# Nanobody variants against a heme-degrading domain-containing protein

The surface covered by this nanobody consisted of two helices, the loop leading into one of them and the C-terminal tail leaving the other. It mixed hydrophobic and charged side chains, and belonged to a heme-degrading domain-containing protein from Alphaproteobacteria. All structures and binding effects described here came from computation rather than experiment.

Target sequence: MTPTIETVKAEETALHIPTFHYDFAWKLGSLIRQKAAEQHHPVGIEIRHANDVVFATLLPGATIDNFGWTRRKCAVVHRFHRSSLRVRLEAEAKGYDFNAKFGLPVADYVASGGGFPLILREGTLVGSVAVSGLPDVQDHALIVESLRELLGN

Starting nanobody: QVQLVESGGGLVQPGGSLRLSCAASGFPFFKFIMNWVRQPPGKGLEWVSDIASSGSLTTYADSVEGRFTIIRDNDKKMVYLQMTSLKTEDTAVYYCARGYVPSDPEEIEKLLAYEGQGTQVTVSS

This is the structural model for those sequences.
């Protein structure tokens, strides 16, 4: 299935989390790593509580450059309260250059899939999770599949 | 409808062993992390262990690590808890649960909508 703005928006609403603790961040990050390792995906994984990193790892074949991408994907999530895939799709649908339109430095923000908001069920954005190292739709899917497994969706 | 049916509990002496089973139905079992939780007499729920959908990632509460082993069989839609070196403090009703189980005992109770009646384990001389 090719993601659309509508399907990604529905995913974001369906995957609000019941609570957030560092135990949750560990289980989410570890599950993402396990799924990536099974497919030999060379990814970096990062989870933030607010703007602070609370989980980070690189799988074999990934490099430190992957953390530059996860940081910039998380920045998009925190600025827009949306997945970085949704932000990319919105920019494409309206035909604008994301960084130019919002005056955001390319060194700090990237509209590429693989960043996802961690939103409590009452609506508070408490953090973000990002993956880098695959085509951006696949980075995004790895996060969504892991959240679905944890949340029983 | 989602159903989880626990079995295998019983009376056992300290130092003994027991294997609990959980039969799952009504959902795509192979896609989900599965857990054991327990409720000691007169106390709240306590997370015991979990196992990722593939079976390759397991975690345990400190109080049971090294003594308990969680196992799953995706073909049979079963989760097991192999318990050894049992102690009197392991006495509880044991439940299996689908999905993330938080560390706050009150939050665990929200997941009981998918659990069965549980299975009683009593460790006593």
């Amino acid at each position: 299935m090719t993601p659309t703005i509508e399907t990604v928006k529905a995913e974001e609403t369906a995957l609000h989390i019941p609570t957030f603790h560092y135990d949750f961040a560990w289980k989410l990050g570890s599950l993402i790593r396990q799924k990536a390792a099974e497919q030999h995906h060379p990814v970096g994984i990062e989870i933030r509580h607010a703007n602070d990193v609370v989980f980070a790892t690189l799988l074999p074949g990934a490099t430190i450059d992957n953390f530059g991408w996860t940081r910039r994907k998380c920045a998009v999530v925190h600025r827009f309260h949306r997945s970085s895939l949704r932000v990319r799709l919105e920019a494409e649908a309206k035909g604008y250059d994301f960084n130019a339109k919002f005056g955001l430095p390319v060194a700090d923000y990237v509209a590429s899939g693989g960043g996802f908001p961690l939103i409590l069920r009452e609506g508070t954005l408490v953090g973000s999770v990002a993956v880098s190292g695959l085509p951006d739709v696949q980075d995004h899917a790895l996060i969504v599949e892991s959240l679905r497994e944890l949340l029983g969706n | 409808q989602v159903q989880l049916v626990e079995s295998g509990g019983g009376l056992v002496q300290p130092g003994g062993s027991l294997r609990l089973s959980c039969a799952a139905s009504g959902f795509p079992f192979f896609k989900f992390i599965m857990n054991w939780v327990r409720q000691p007499p007169g106390k709240g729920l306590e997370w015991v262990s979990d196992i990722a959908s593939s079976g390759s990632l397991t975690t345990y509460a400190d109080s049971v690590e090294g003594r308990f082993t969680i196992i799953r069989d995706n073909d049979k839609k079963m989760v097991y808890l192999q318990m050894t070196s049992l102690k009197t403090e392991d006495t509880a009703v044991y439940y299996c649960a689908r999905g993330y189980v938080p560390s706050d005992p009150e939050e665990i109770e929200k997941l009981l909508a998918y659990e069965g009646q549980g299975t009683q384990v009593t460790v006593s001389s």

Residues are numbered sequentially along each chain, without an antibody numbering scheme. Every replacement was in the binder, and each variant was made from, and compared with, the best design so far.

## Ser56 to Gln

Replacing Ser56 with Gln left the ranking about the same, so the starting design stayed. Serine had only grazed target Gln34 and Glu38, and the longer glutamine found no lasting partner, which suggested that little was lost or gained.

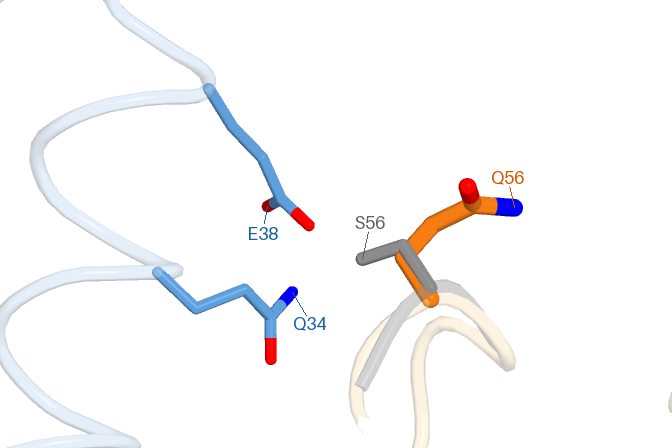
Ser56 to Gln near target Gln34 and Glu38, with the old side chain gray, the new one orange and target residues blue. The close-ups each come from a single predicted structure, whose polar contacts are dashed; the text counts only contacts that most of the models share.

## Ser53 to Tyr, Tyr100 to Phe and Glu107 to Asp

The variant combining Ser53 to Tyr, Tyr100 to Phe and Glu107 to Asp ranked far lower and could not be placed reliably on the target. Ser53 had hydrogen-bonded to target Glu149, and Tyr100 to target His21 and Asp23, while Glu107 just reached target Thr19. Added bulk at 53 or the missing hydroxyl at 100 may have hurt, but neither was tested alone.

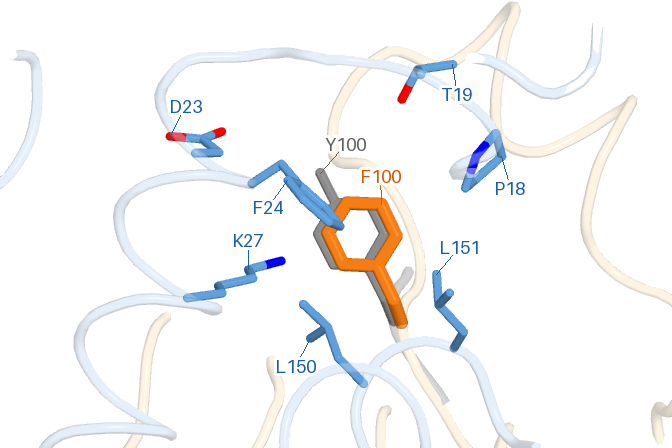
Tyr100 to Phe among target Asp23, Phe24, Lys27 and Leu150.

## Ile33 to Leu

With Ile33 to Leu, predicted affinity rose, and the variant became the best design so far. Leucine kept the backbone hydrogen bond and packing with target Glu149 but gave up isoleucine's contact with target Leu150. The contacts did not explain the gain.

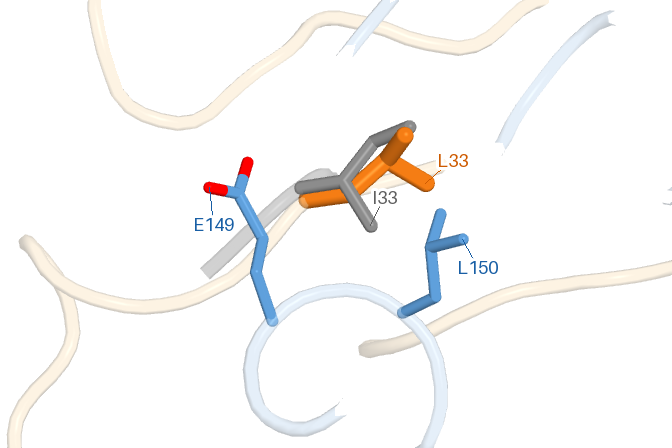
Ile33 to Leu beside target Glu149 and Leu150.

## Glu107 to Thr

Glu107 to Thr made no clear difference to the ranking and was not kept. In the Leu33 design, the glutamate hydrogen-bonded to target Thr19 and lay against target His21. Threonine simply rested against Thr19, so that hydrogen bond appeared dispensable.

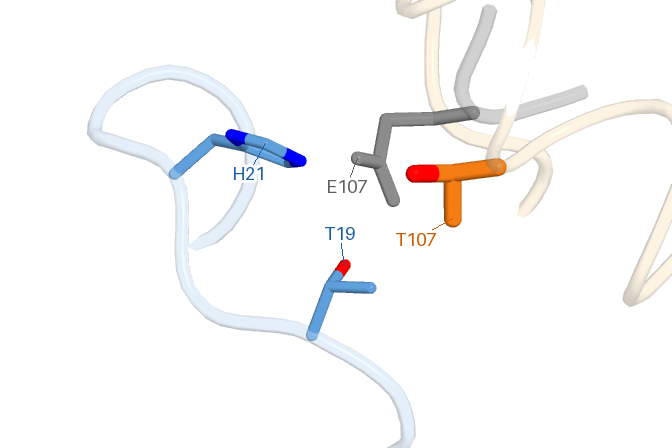
Glu107 to Thr with target Thr19 and His21.

## Asp50 to Tyr, Ala52 to Thr and Gly99 to Leu

A variant carrying Asp50 to Tyr, Ala52 to Thr and Gly99 to Leu was predicted to bind far worse, and its bound position was uncertain. Asp50 had formed a salt bridge with target Lys27. Ala52 had lightly touched target Leu31, Gln34 and Glu149, and Gly99 had skimmed target Glu149 and Leu150. All three side chains grew, making both crowding and the lost charge plausible causes.

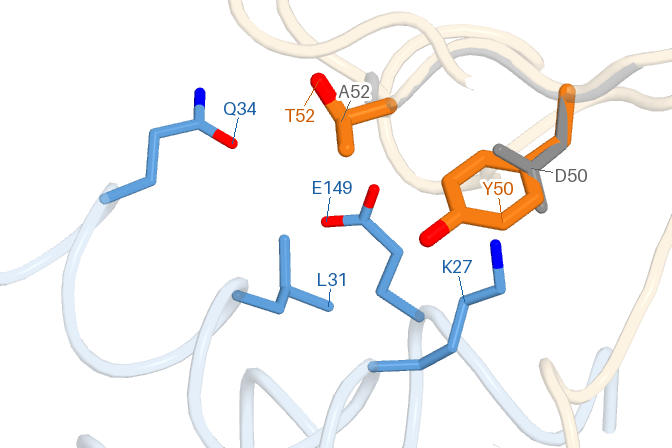
Asp50 to Tyr and Ala52 to Thr, overlaid on the earlier design's pose, with target Lys27, Leu31, Gln34 and Glu149.

## Tyr100 to Asn

Predicted affinity fell sharply with Tyr100 to Asn, and no dependable complex emerged. Tyrosine had nestled against target Phe24, Lys27 and Leu150, hydrogen-bonding to Asp23 and, backbone to backbone, to Leu150. Asparagine can also form hydrogen bonds, but was probably too short and polar to cover that patch as a ring does.

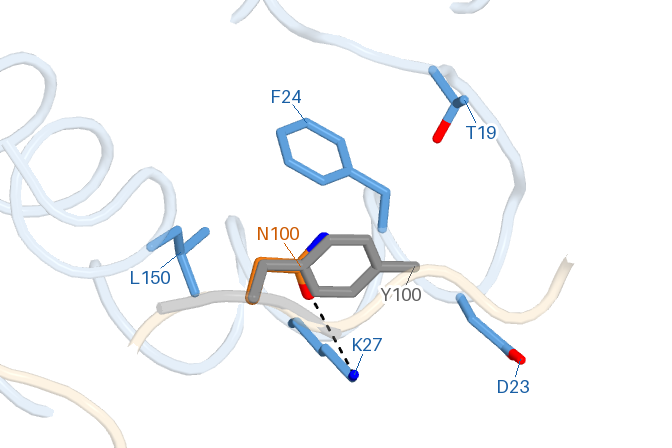
Tyr100 to Asn with target Asp23, Phe24, Lys27 and Leu150.

## Leu57 to Thr

The Leu57 to Thr variant ranked far worse, with no trustworthy placement on the target. Leucine had leaned on the target helix at Ser30. Threonine is shorter, more polar and branched nearer the backbone, so it may have been unable to supply that packing.

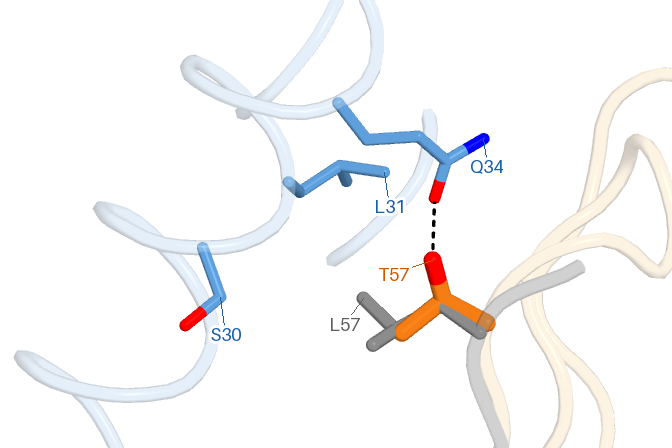
Leu57 to Thr facing target Ser30, Leu31 and Gln34.

## Asp50 to Tyr

On its own, Asp50 to Tyr ranked far lower. Tyrosine still lay against target Lys27, but the salt bridge was gone, the binder shifted, and binder Leu33 lost its backbone hydrogen bond to target Glu149. A bulky neutral ring apparently could not stand in for a compact carboxylate. This replacement could have been enough to account for the earlier triple variant that contained it.

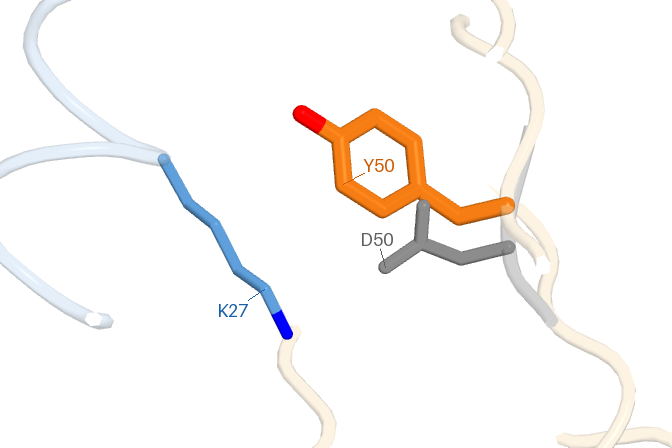
Asp50 to Tyr next to target Lys27.

## Phe32 to Ile

The Phe32 to Ile variant was predicted to bind better and was carried forward. Phenylalanine had contacted target Gly152, whereas isoleucine also reached the terminal Asn153. Binder Arg98 gained a hydrogen bond to the Gly152 backbone, although binder Tyr100 lost its bond to target Asp23. The smaller, branched side chain may have let the target's tail settle more snugly.

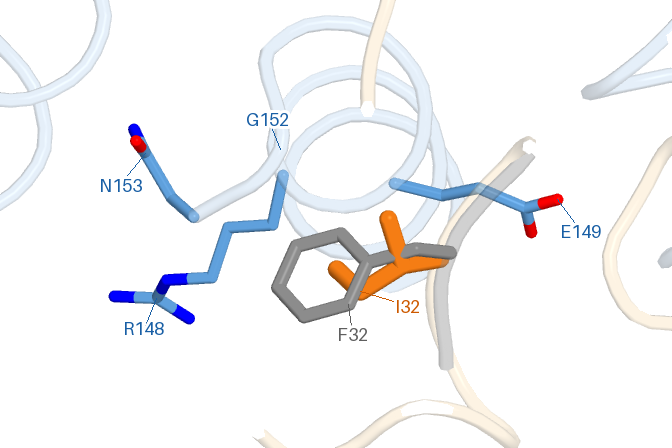
Phe32 to Ile near target Glu149, Gly152 and Asn153.

## Phe30 to Ser, Ala52 to Ser and Ser103 to Arg

Together, Phe30 to Ser, Ala52 to Ser and Ser103 to Arg ranked higher, and all three joined the best design so far. Binder position 30 made no persistent contact before or after, and position 52 stayed in only faint contact. Where Ser103 had lacked a partner, arginine lay against target Asp23 and formed a salt bridge with it, despite the nearby positive charge of target Lys27. Binder Tyr100 also regained its hydrogen bond to Asp23. The salt bridge offered a possible explanation, but no variant separated the three replacements.

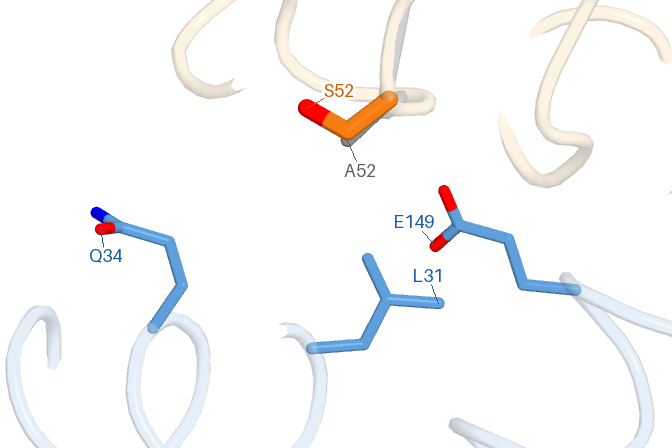
Ala52 to Ser with target Leu31, Gln34 and Glu149.

## Ile32 to Val, Ser56 to Lys and Leu57 to Phe

Predicted affinity fell when Ile32 to Val, Ser56 to Lys and Leu57 to Phe were combined. Lysine gained a salt bridge with target Glu38, but valine no longer reached target Asn153. Phenylalanine kept target Gln34 while losing leucine's contacts with target Ser30 and Leu31, and binder Leu33 lost its packing against target Glu149. The thinner packing may have outweighed the new charge pair.

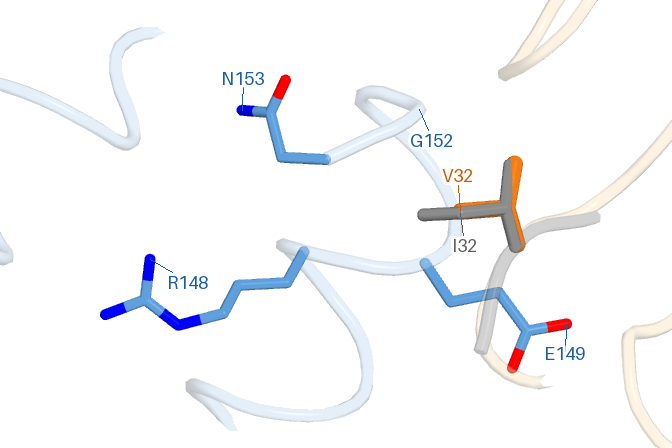
Ile32 to Val beside target Gly152 and Asn153.

## Arg98 to Glu

Arg98 to Glu ranked worse. Arginine had hydrogen-bonded to the backbone of target Gly152, while glutamate made no stable contact, and binder Ile32 lost touch with target Asn153. A carboxylate cannot donate a hydrogen bond to a backbone carbonyl, which likely left the tail less well held.

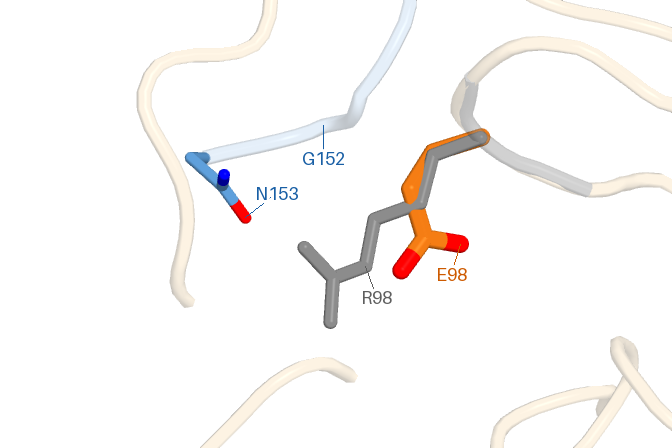
Arg98 to Glu with target Gly152 and Asn153.

## Gly99 to Pro

Changing Gly99 to Pro caused a large fall in predicted affinity and left the binding geometry unresolved. Glycine had brushed the target from Glu149 to Gly152. Proline adds bulk and restricts the backbone, and either could have disturbed the neighboring binder residues Arg98 and Tyr100.

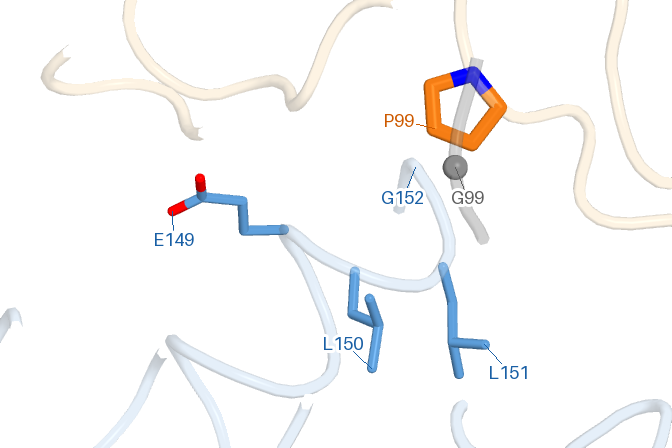
Gly99 to Pro along target Glu149, Leu150, Leu151 and Gly152.

## Leu33 to Ile

Reverting Leu33 to Ile ranked about level, so leucine stayed. Leucine by then only rested against target Glu149, and isoleucine added a backbone hydrogen bond to it and contact with target Leu150. Packing against target His21 passed from binder Glu107 to Tyr100. Leucine's earlier advantage seemed to depend on the surrounding sequence.

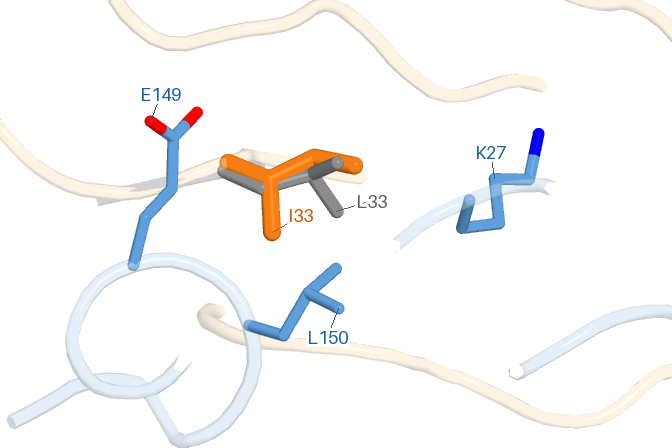
Leu33 to Ile near target Lys27, Glu149 and Leu150.

## Ser53 to Glu

With Ser53 to Glu, the nanobody was predicted to bind worse. Glutamate kept the backbone hydrogen bond to target Glu149 and formed a salt bridge with target Lys35, but it traded serine's side-chain hydrogen bond for a negative charge pressed against Glu149. That repulsion probably cost more than the bridge returned. Elsewhere, binder Ser56 gained a hydrogen bond to target Glu38, and binder Glu107 lost its bond to target Thr19.

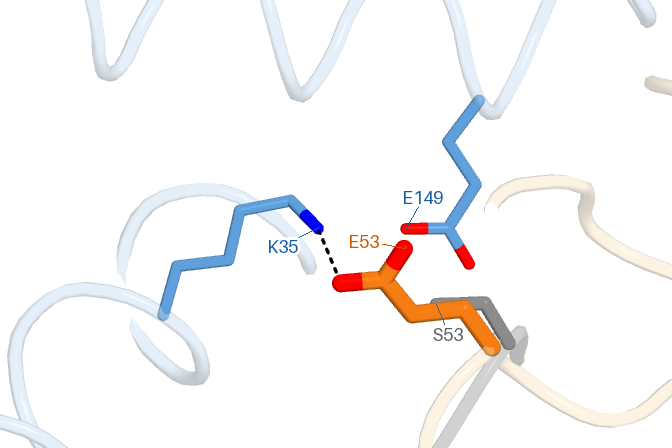
Ser53 to Glu with target Lys35 and Glu149.

## Pro102 to Ile

The Pro102 to Ile variant ranked lower. Proline had scarcely met target His21, and isoleucine settled against target Thr19. However, binder Tyr100 lost its contact with Thr19, and binder Glu107 lost its hydrogen bonds to Thr19 and His21. Proline's rigidity may have helped to position those neighbors.

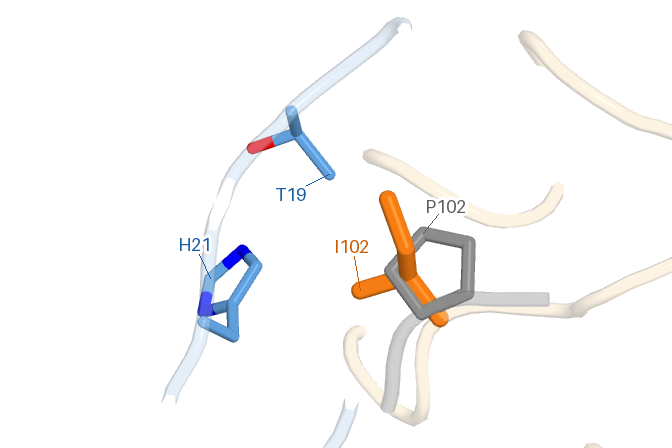
Pro102 to Ile beside target Thr19 and His21.

## Ile32 to Phe

Predicted affinity dropped on returning Ile32 to Phe. The ring contacted target Glu149 and Gly152 but not Asn153. Binder Arg98 gained packing against Gly152, while binder Tyr100 and Glu107 lost packing against target Thr19 and His21, respectively. Isoleucine had now outranked phenylalanine in two backgrounds, reaching Asn153 in both.

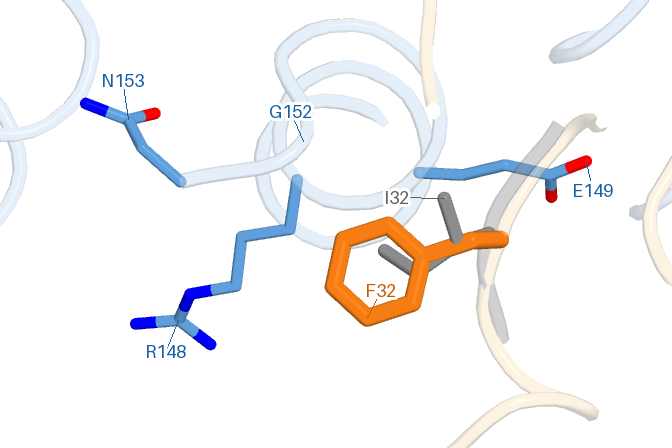
Ile32 to Phe with target Arg148, Glu149, Gly152 and Asn153.

## Leu33 to Tyr, Ser53 to Lys and Leu57 to Asn

The combination of Leu33 to Tyr, Ser53 to Lys and Leu57 to Asn ranked far worse and yielded no reliable bound structure. Leu33 and Ser53 had both engaged target Glu149, while Leu57 covered target Ser30, Leu31 and Gln34. Crowding around Glu149 or lost hydrophobic packing could have contributed, though their shares remained unknown.

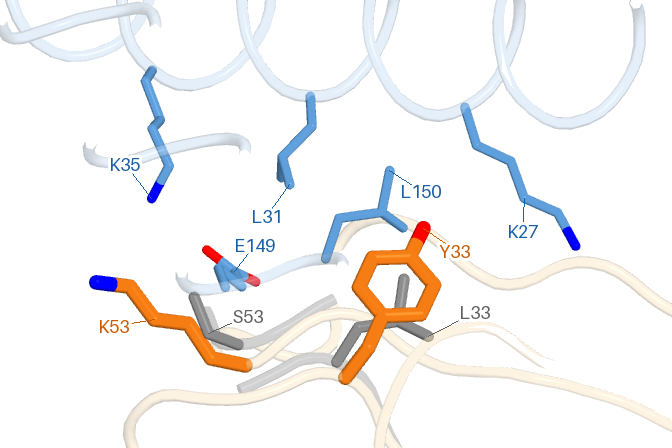
Leu33 to Tyr and Ser53 to Lys with target Lys27, Leu31, Lys35, Glu149 and Leu150.

## The resulting design

The best design overall carried Phe30 to Ser, Phe32 to Ile, Ile33 to Leu, Ala52 to Ser and Ser103 to Arg. It ranked far higher than the start, with a confidently predicted interface.

Final nanobody: QVQLVESGGGLVQPGGSLRLSCAASGFPFSKILMNWVRQPPGKGLEWVSDISSSGSLTTYADSVEGRFTIIRDNDKKMVYLQMTSLKTEDTAVYYCARGYVPRDPEEIEKLLAYEGQGTQVTVSS

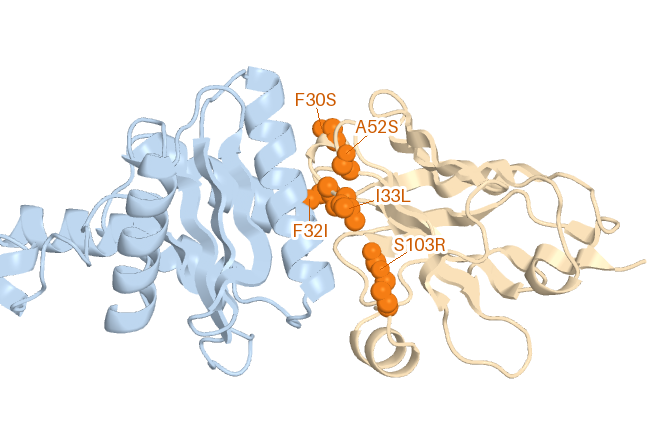
The final complex, with the target pale blue, the binder pale orange and side chains that differ from the start as orange spheres.

## What the predictions favored

Against the target helix bearing Lys27, the predictions favored a binder with an aromatic, hydrogen-bonding Tyr100, a compact acidic Asp50 and an aliphatic Leu57. A single replacement at any of these, or proline in place of Gly99, lowered predicted affinity sharply.

Around target Glu149 and the tail, they favored a small hydrogen-bonding Ser53, a branched Ile32 and a hydrogen-bond donor in Arg98, with leucine or isoleucine at binder position 33. Binder Arg103, paired with target Asp23, belonged to a favored combination. Pro102 was preferred to isoleucine, while positions 56 and 107 tolerated glutamine and threonine, respectively.

The predictions argued against short polar residues at binder positions 57 and 100, acids at 53 and 98, and the aromatic rings tried at 32 and 50. They also did not reward new salt bridges that came at the expense of existing packing or hydrogen bonds.